Designing a minibinder for a Parcubacteria Nudix hydrolase

An arginine on a strand, with a tyrosine, a histidine and a phenylalanine nearby, is the most distinctive residue of this site on a Nudix hydrolase domain-containing protein from the Parcubacteria group. The site also includes the target's N-terminal helix, and the binder is a helical protein of 67 residues. All structures and binding effects here are computed, not measured, and may be mistaken.

Target sequence: MKYEYLKFKNDMKKTKKTIGLIIIFKDKEKCFTAALQMRGGFNTEKNKPETYKNASQLTVHGGINKKENEIEALLRETKEELGAKFAKIIELNKNKLIEVNRIKNDKISVVNFGLILTKIDLDKIKINKQTGGSLRLISKNEIRNIRELKPSEKTNGIADKNEIVMFSDDIEAVKLAFEKLTK

Starting binder: SRYDERVDDAVAAFVDLVVRNEGIAPSSAPRLRRLLRAAVEDPSRAPDFLREVARLSGNPEWLGLFQ

Here is the predicted structure of the unmutated complex.
């Protein structure tokens, strides 16, 4: 256990590099809409119940592995979370990705990308069924209704599935994605 | 915050490893997670965690990790 404890301590001092993706589409009523994920009840990576059940999160979020750049990480995480067909659509459109924001401090390191796609492109999304997760559609005019997560919701989740609740940095990324992509 | 989520996940994973490997009752995991989380936020609190693991496991080697 000595090595494992020392490794844990060292890892807690490091800032993990991550990526995020926000997908926006225009529905047929010309309302710009974000296609985000809503957490289900089970975390397949950790093989245990999910925390913050029913919270909304970015379309994709994940770590950047050793030896991969930001785009390689984005494509891998997209394939894992949303399926190979949708990951291929992101790959074919990778030169249209925009950097929404980049945050680096002692606690977090994230680069968030944005992309406009069509409704037909979104039909290729296949959320991992084992998570119980779902797609959360948030129109541009609903952004002001997004609430920040409370620590008390970690174990019990979000009681009202219709309430749009997110981590604060995800809220900021979604707002910036709409501002930059839908001028 | 995503930082808090990452730290909480890492704390939980390490405590689960400790509980399994040291033969500690799973019912002790919540207290160990709280102590380890406090040590992440304030390293001077690490002895609280290490002493509790040593007490619950009967393994005094944990006390040497800060000495």

Each variant applies changes to the best binder so far, called the incumbent.

Problem: Binder Val7, in helix 1, rests against target Met12. What does V7L do?

Solution: Computed binding goes down. Leucine only grazes Met12, and binder Val11 loses its packing with target Phe8, so the longer side chain may disturb how the helices meet.

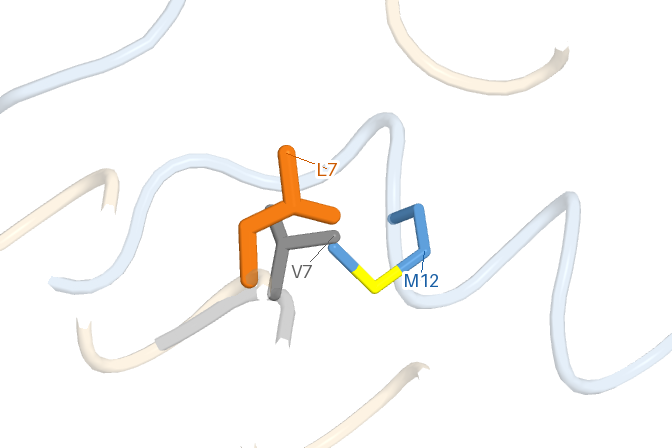
V7L beside target Met12, with the old side chain gray, the new one orange and the target's residues blue. Dashes in these pictures mark polar contacts in a single prediction; only those that persist from model to model count as bonds in the text.

Problem: Binder Glu5, in helix 1, forms a salt bridge with target Arg39, touches Phe167 and lies near the like-charged Glu50. Binder Val11 touches target Phe8. How do E5R and V11I fare?

Solution: Predicted binding is greatly reduced. The binder cannot be placed reliably, so repulsion between the new arginine and target Arg39 is only a plausible cause.

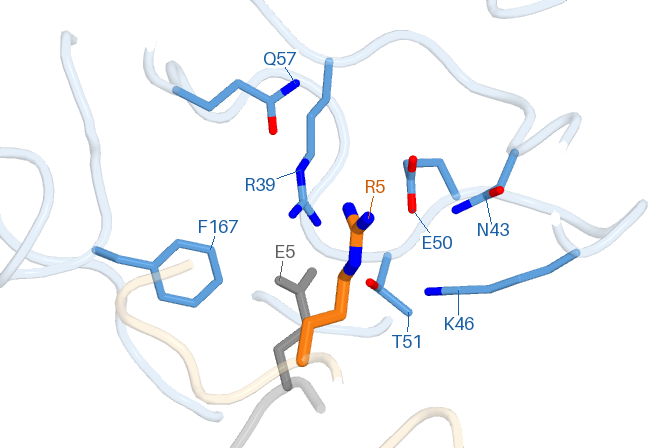
E5R overlaid on the incumbent's pose, near target Arg39, Glu50 and Phe167.

Problem: In binder helix 1, Val11 meets target Phe8, while Asn21 and Glu22 meet target Met1. Gly64, in helix 4, has no steady partner. What follows from V11I, N21V, E22G and G64A?

Solution: The variant comes out behind in the prediction. Its placement is uncertain, and no single change can be blamed.

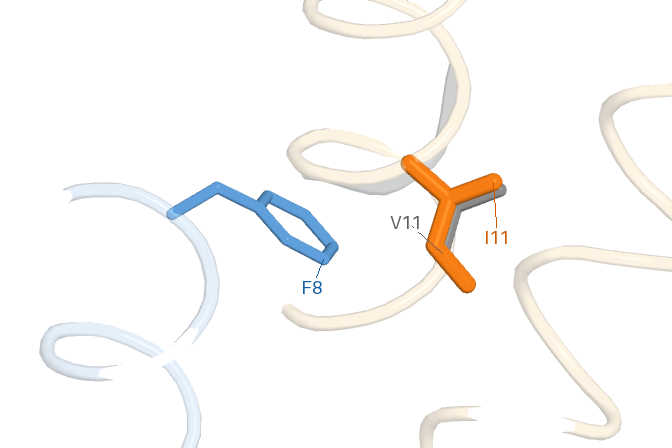
V11I beside target Phe8.

Problem: Binder Phe14, in helix 1, nestles among target Met1, Glu4, Tyr5 and Phe8, and binder Val7 touches target Met12. What happens with V7N and F14I?

Solution: Computed binding goes down sharply, and no dependable arrangement emerges. Both changes remove nonpolar surface facing the target's N-terminal helix, which may explain the loss.

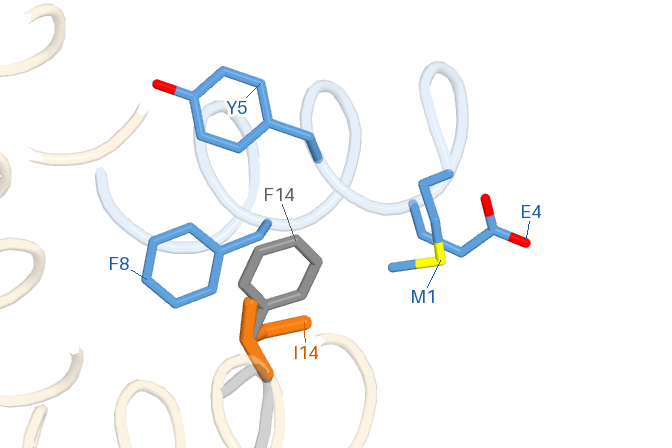
F14I overlaid on the incumbent's pose, among target Met1, Glu4, Tyr5 and Phe8.

Problem: Binder Glu5 pairs with target Arg39, whereas binder Ala12 makes no lasting contact. What do E5Q and A12S do?

Solution: The pair is computed to be unfavorable. The binding geometry is in doubt, but neutral glutamine would give up the salt bridge, perhaps with little in return.

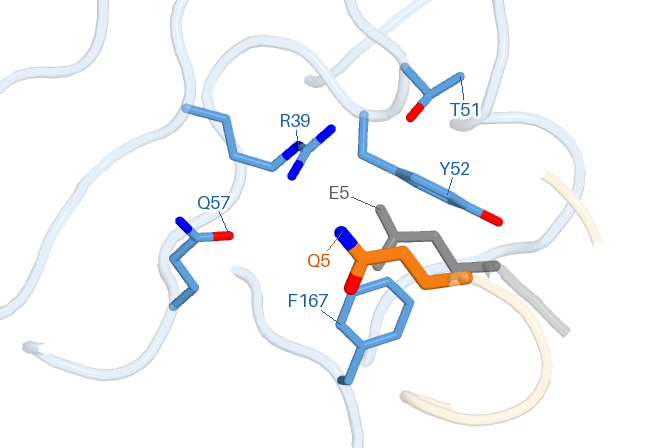
E5Q near target Arg39, Tyr52 and Phe167.

Problem: Next to Glu5 and its salt bridge, binder Arg6 hydrogen-bonds to the backbone of target Lys107. How do E5Y and R6Y compare?

Solution: Predicted binding is improved, making this variant the incumbent. Binder Tyr5 lies against target Arg39, Tyr52, His61 and Phe167, and binder Tyr6 against target Met12 and Lys16. Binder Arg2 also gains hydrogen bonds to target Asn112 and the Ile19 backbone. Aromatic rings pair well with arginine and with other rings, so broader packing probably outweighs the lost polar bonds, though neither change is tested alone.

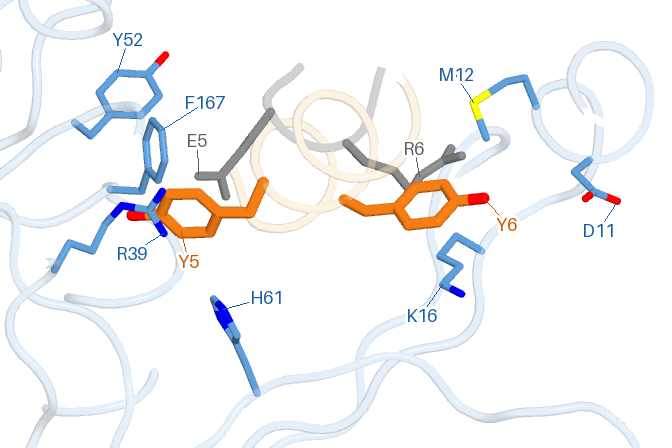
E5Y and R6Y with target Met12, Lys16, Arg39, Tyr52, His61 and Phe167.

Problem: Binder Tyr5 now occupies the Arg39 pocket. Along the target's N-terminal helix, binder Val11 grazes Phe8, binder Phe14 packs broadly, and Leu50 of binder helix 3 touches target Tyr5. What about Y5L, V11F, F14R and L50F?

Solution: The variant comes out far behind in the prediction, without a trustworthy placement. Losing the ring at position 5 or putting a charge at position 14 could each be costly.

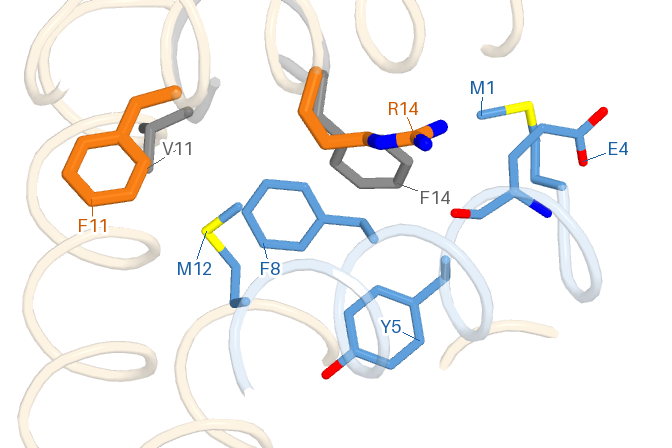
F14R and V11F overlaid on the incumbent's pose, near target Met1, Tyr5, Phe8 and Met12.

Problem: Binder Val18, in helix 1, just brushes target Met1. In helix 4, Leu65 touches target Lys2 and Tyr5, while binder Glu61 and Phe66 lack steady partners. What do V18Y, E61D, L65M and F66I bring?

Solution: Computed binding goes up, and all four changes are carried forward. Binder Tyr18 settles against target Met1, binder Asp61 forms a salt bridge with target Lys2, and binder Met65 adds target Leu6 to the leucine's contacts. Together they seem to enclose the target's N-terminus more fully.

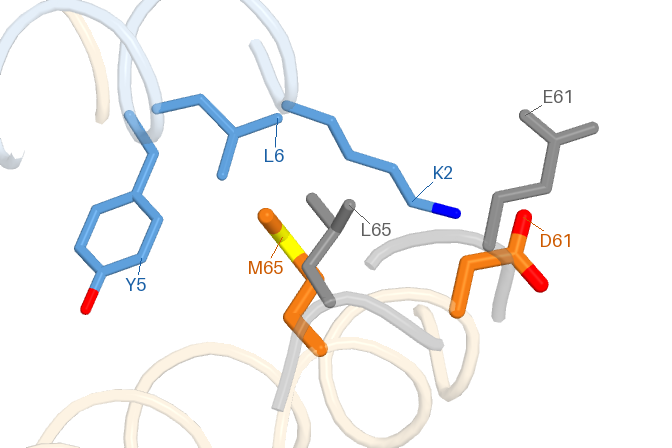
L65M and E61D with target Lys2, Tyr5 and Leu6.

Problem: Binder Asp4 touches target Pro151 and Phe167, binder Tyr5 fills the Arg39 pocket, and binder Leu50 meets target Tyr5. Asp42, in a binder loop, has no steady contact. What results from D4E, Y5E, D42N and L50G?

Solution: Predicted binding is much reduced. Binder Glu5 regains the Arg39 salt bridge and hydrogen-bonds to target Thr51, but the ring's packing is gone. Binder Glu4 only skims target Lys154, and binder Gly50 loses touch with the target. The salt bridge apparently cannot repay these combined losses.

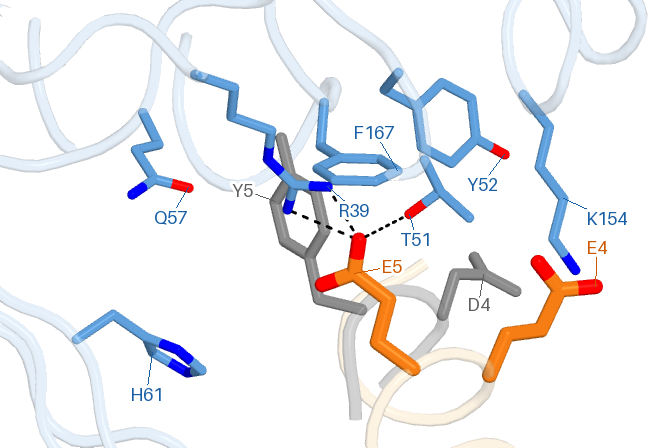
Y5E and D4E with target Arg39, Thr51, Tyr52, Lys154 and Phe167.

Problem: Binder Tyr6 lies on target Met12 and Lys16, and binder Phe14 on the target's N-terminal helix. How do Y6K and F14Y fare?

Solution: They are computed to be strongly unfavorable, and the pose is unresolved. Lysine might be repelled by target Lys16, and the added hydroxyl might crowd a close fit.

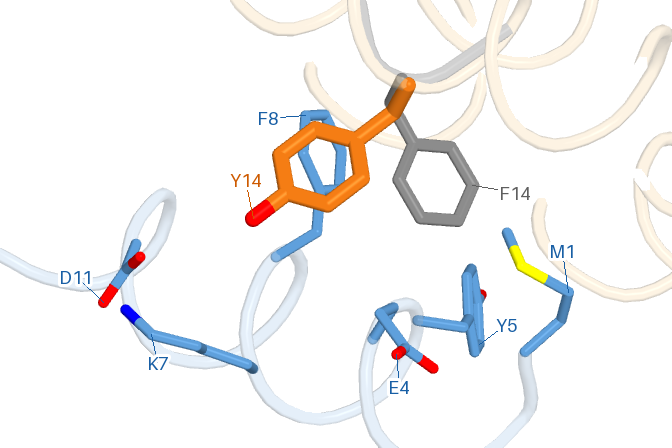
F14Y overlaid on the incumbent's pose, near target Met1, Glu4, Tyr5 and Phe8.

Problem: Binder Asp9, in helix 1, forms a salt bridge with target Arg39 and hydrogen-bonds to the side chain and backbone of target Thr51. Binder Tyr18 covers target Met1. What do D9L and Y18V do?

Solution: Computed binding goes down steeply. Binder Leu9 finds no steady partner, Val18 hardly reaches target Met1, and binder Tyr5 loses target Tyr52 and Phe167. The aspartate may help seat that ring, although the change at position 18 could also account for the drop.

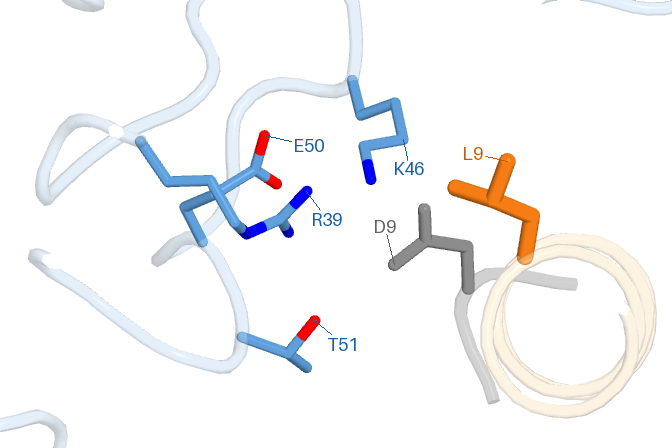
D9L near target Arg39, Lys46, Glu50 and Thr51.

Problem: Binder Ala10, in helix 1, touches target Met12. What is the effect of A10V?

Solution: The variant falls far behind in the prediction. Valine meets target Phe8 instead, and binder Arg20 loses a hydrogen bond to the backbone of target Asn47. A side chain that branches next to the backbone may fit poorly here, and valine is also a weaker helix former.

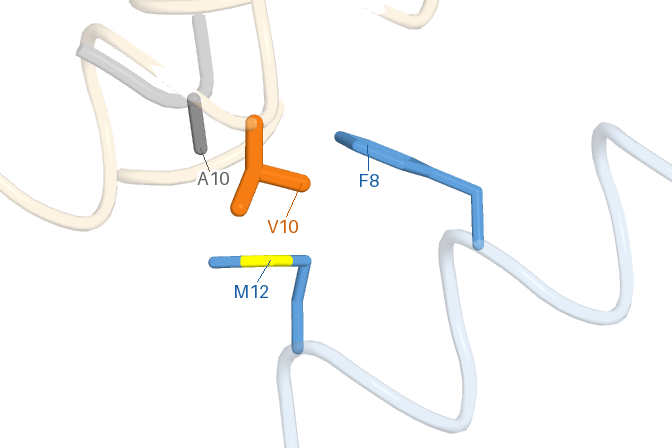
A10V with target Phe8 and Met12.

Problem: Binder Leu50 leans on target Tyr5. What happens with L50R alone?

Solution: Predicted binding is severely reduced. With no reliable pose to inspect, the likely reading is that a charged side chain suits this nonpolar contact poorly.

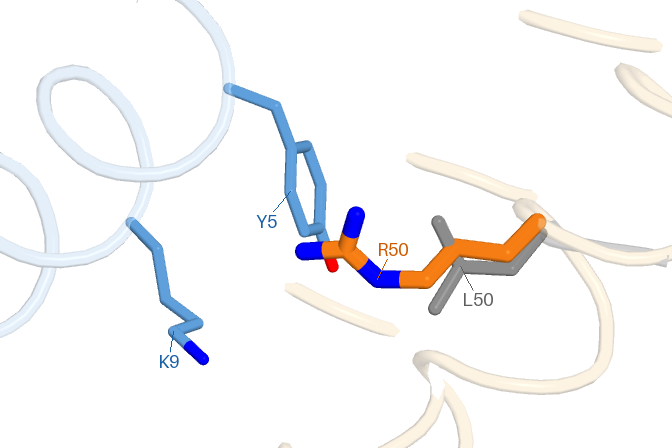
L50R overlaid on the incumbent's pose, near target Tyr5 and Lys9.

Problem: Binder Tyr18 sits against target Met1. How does Y18L compare?

Solution: Computed binding goes down by a wide margin. Leucine still touches Met1, so the local contact does not explain the result. Farther away, target Tyr52 trades binder Asp8 for Asp4, and binder Arg2 loses a hydrogen bond to target Asp169, suggesting that helix 1 shifts.

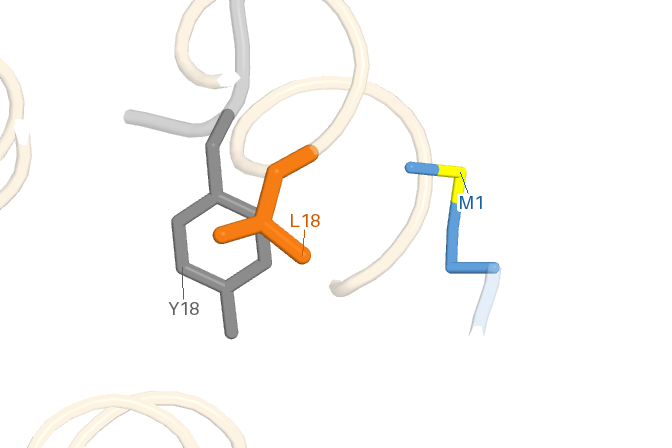
Y18L beside target Met1.

Problem: Binder Phe14 contacts target Met1, Glu4, Tyr5 and Phe8. What does F14Y do by itself?

Solution: It is computed to be unfavorable. The tyrosine hydrogen-bonds to the backbone of target Glu4 and Tyr5 but no longer packs against Met1. Those bonds probably fail to offset the cost of burying a hydroxyl.

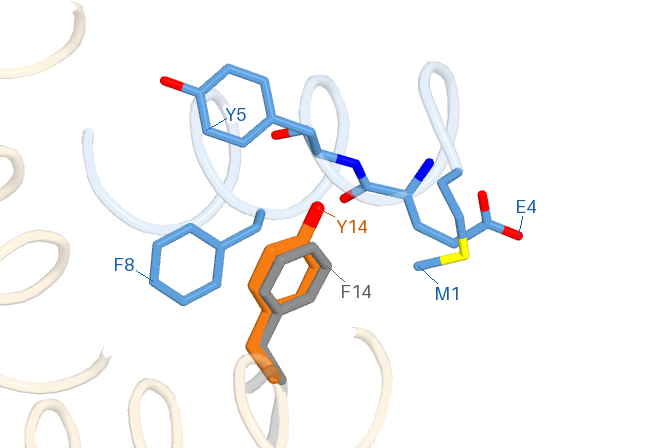
F14Y among target Met1, Glu4, Tyr5 and Phe8.

Problem: Binder Ala10 offers a methyl group to target Met12. What is the effect of A10Q?

Solution: The variant comes out ahead in the prediction and becomes the incumbent. Glutamine touches the same methionine, so the contacts offer no clear reason. Unlike valine, it is unbranched near the backbone and comfortable in helices, and may add surface without crowding.

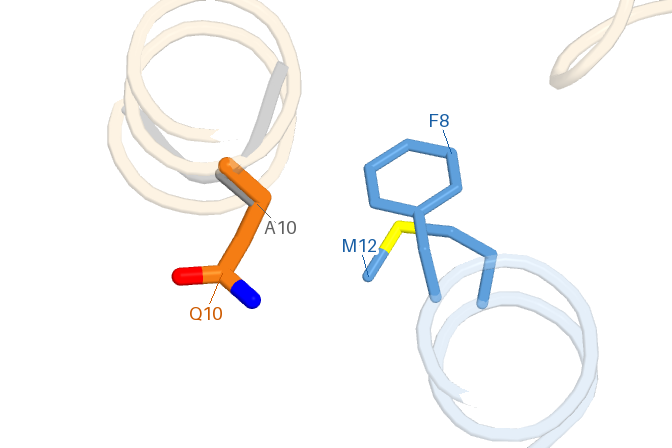
A10Q with target Phe8 and Met12.

The best design overall carries E5Y, R6Y, A10Q, V18Y, E61D, L65M and F66I. Its predicted binding is greatly improved over the start, and its interface is modelled with confidence.

Final binder: SRYDYYVDDQVAAFVDLYVRNEGIAPSSAPRLRRLLRAAVEDPSRAPDFLREVARLSGNPDWLGMIQ

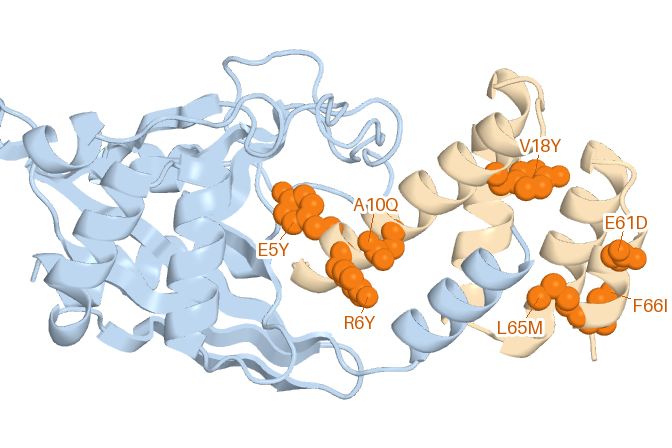
The final complex, with the target pale blue, the binder pale orange and the side chains that differ from the start as orange spheres.

The predictions favor a binder whose first helix spans the Arg39 pocket and the target's N-terminal helix. At the pocket, they favor tyrosine at binder position 5 and aspartate at 9, though the evidence for both comes from combined changes. Binder Arg2 and Asp8 support these with salt bridges to target Asp170 and Lys154, respectively.

Along the target's helix, the favored binder residues are glutamine at 10, phenylalanine at 14, tyrosine at 18 and leucine at 50, each backed by a single change, with binder Tyr6, Trp62 and Met65 extending the packing. The predictions argue against leucine at 7, valine at 10, a hydroxyl at 14, an aliphatic replacement for the ring at 18 and a positive charge at 50. They also caution against giving up close packing for an extra hydrogen bond or salt bridge.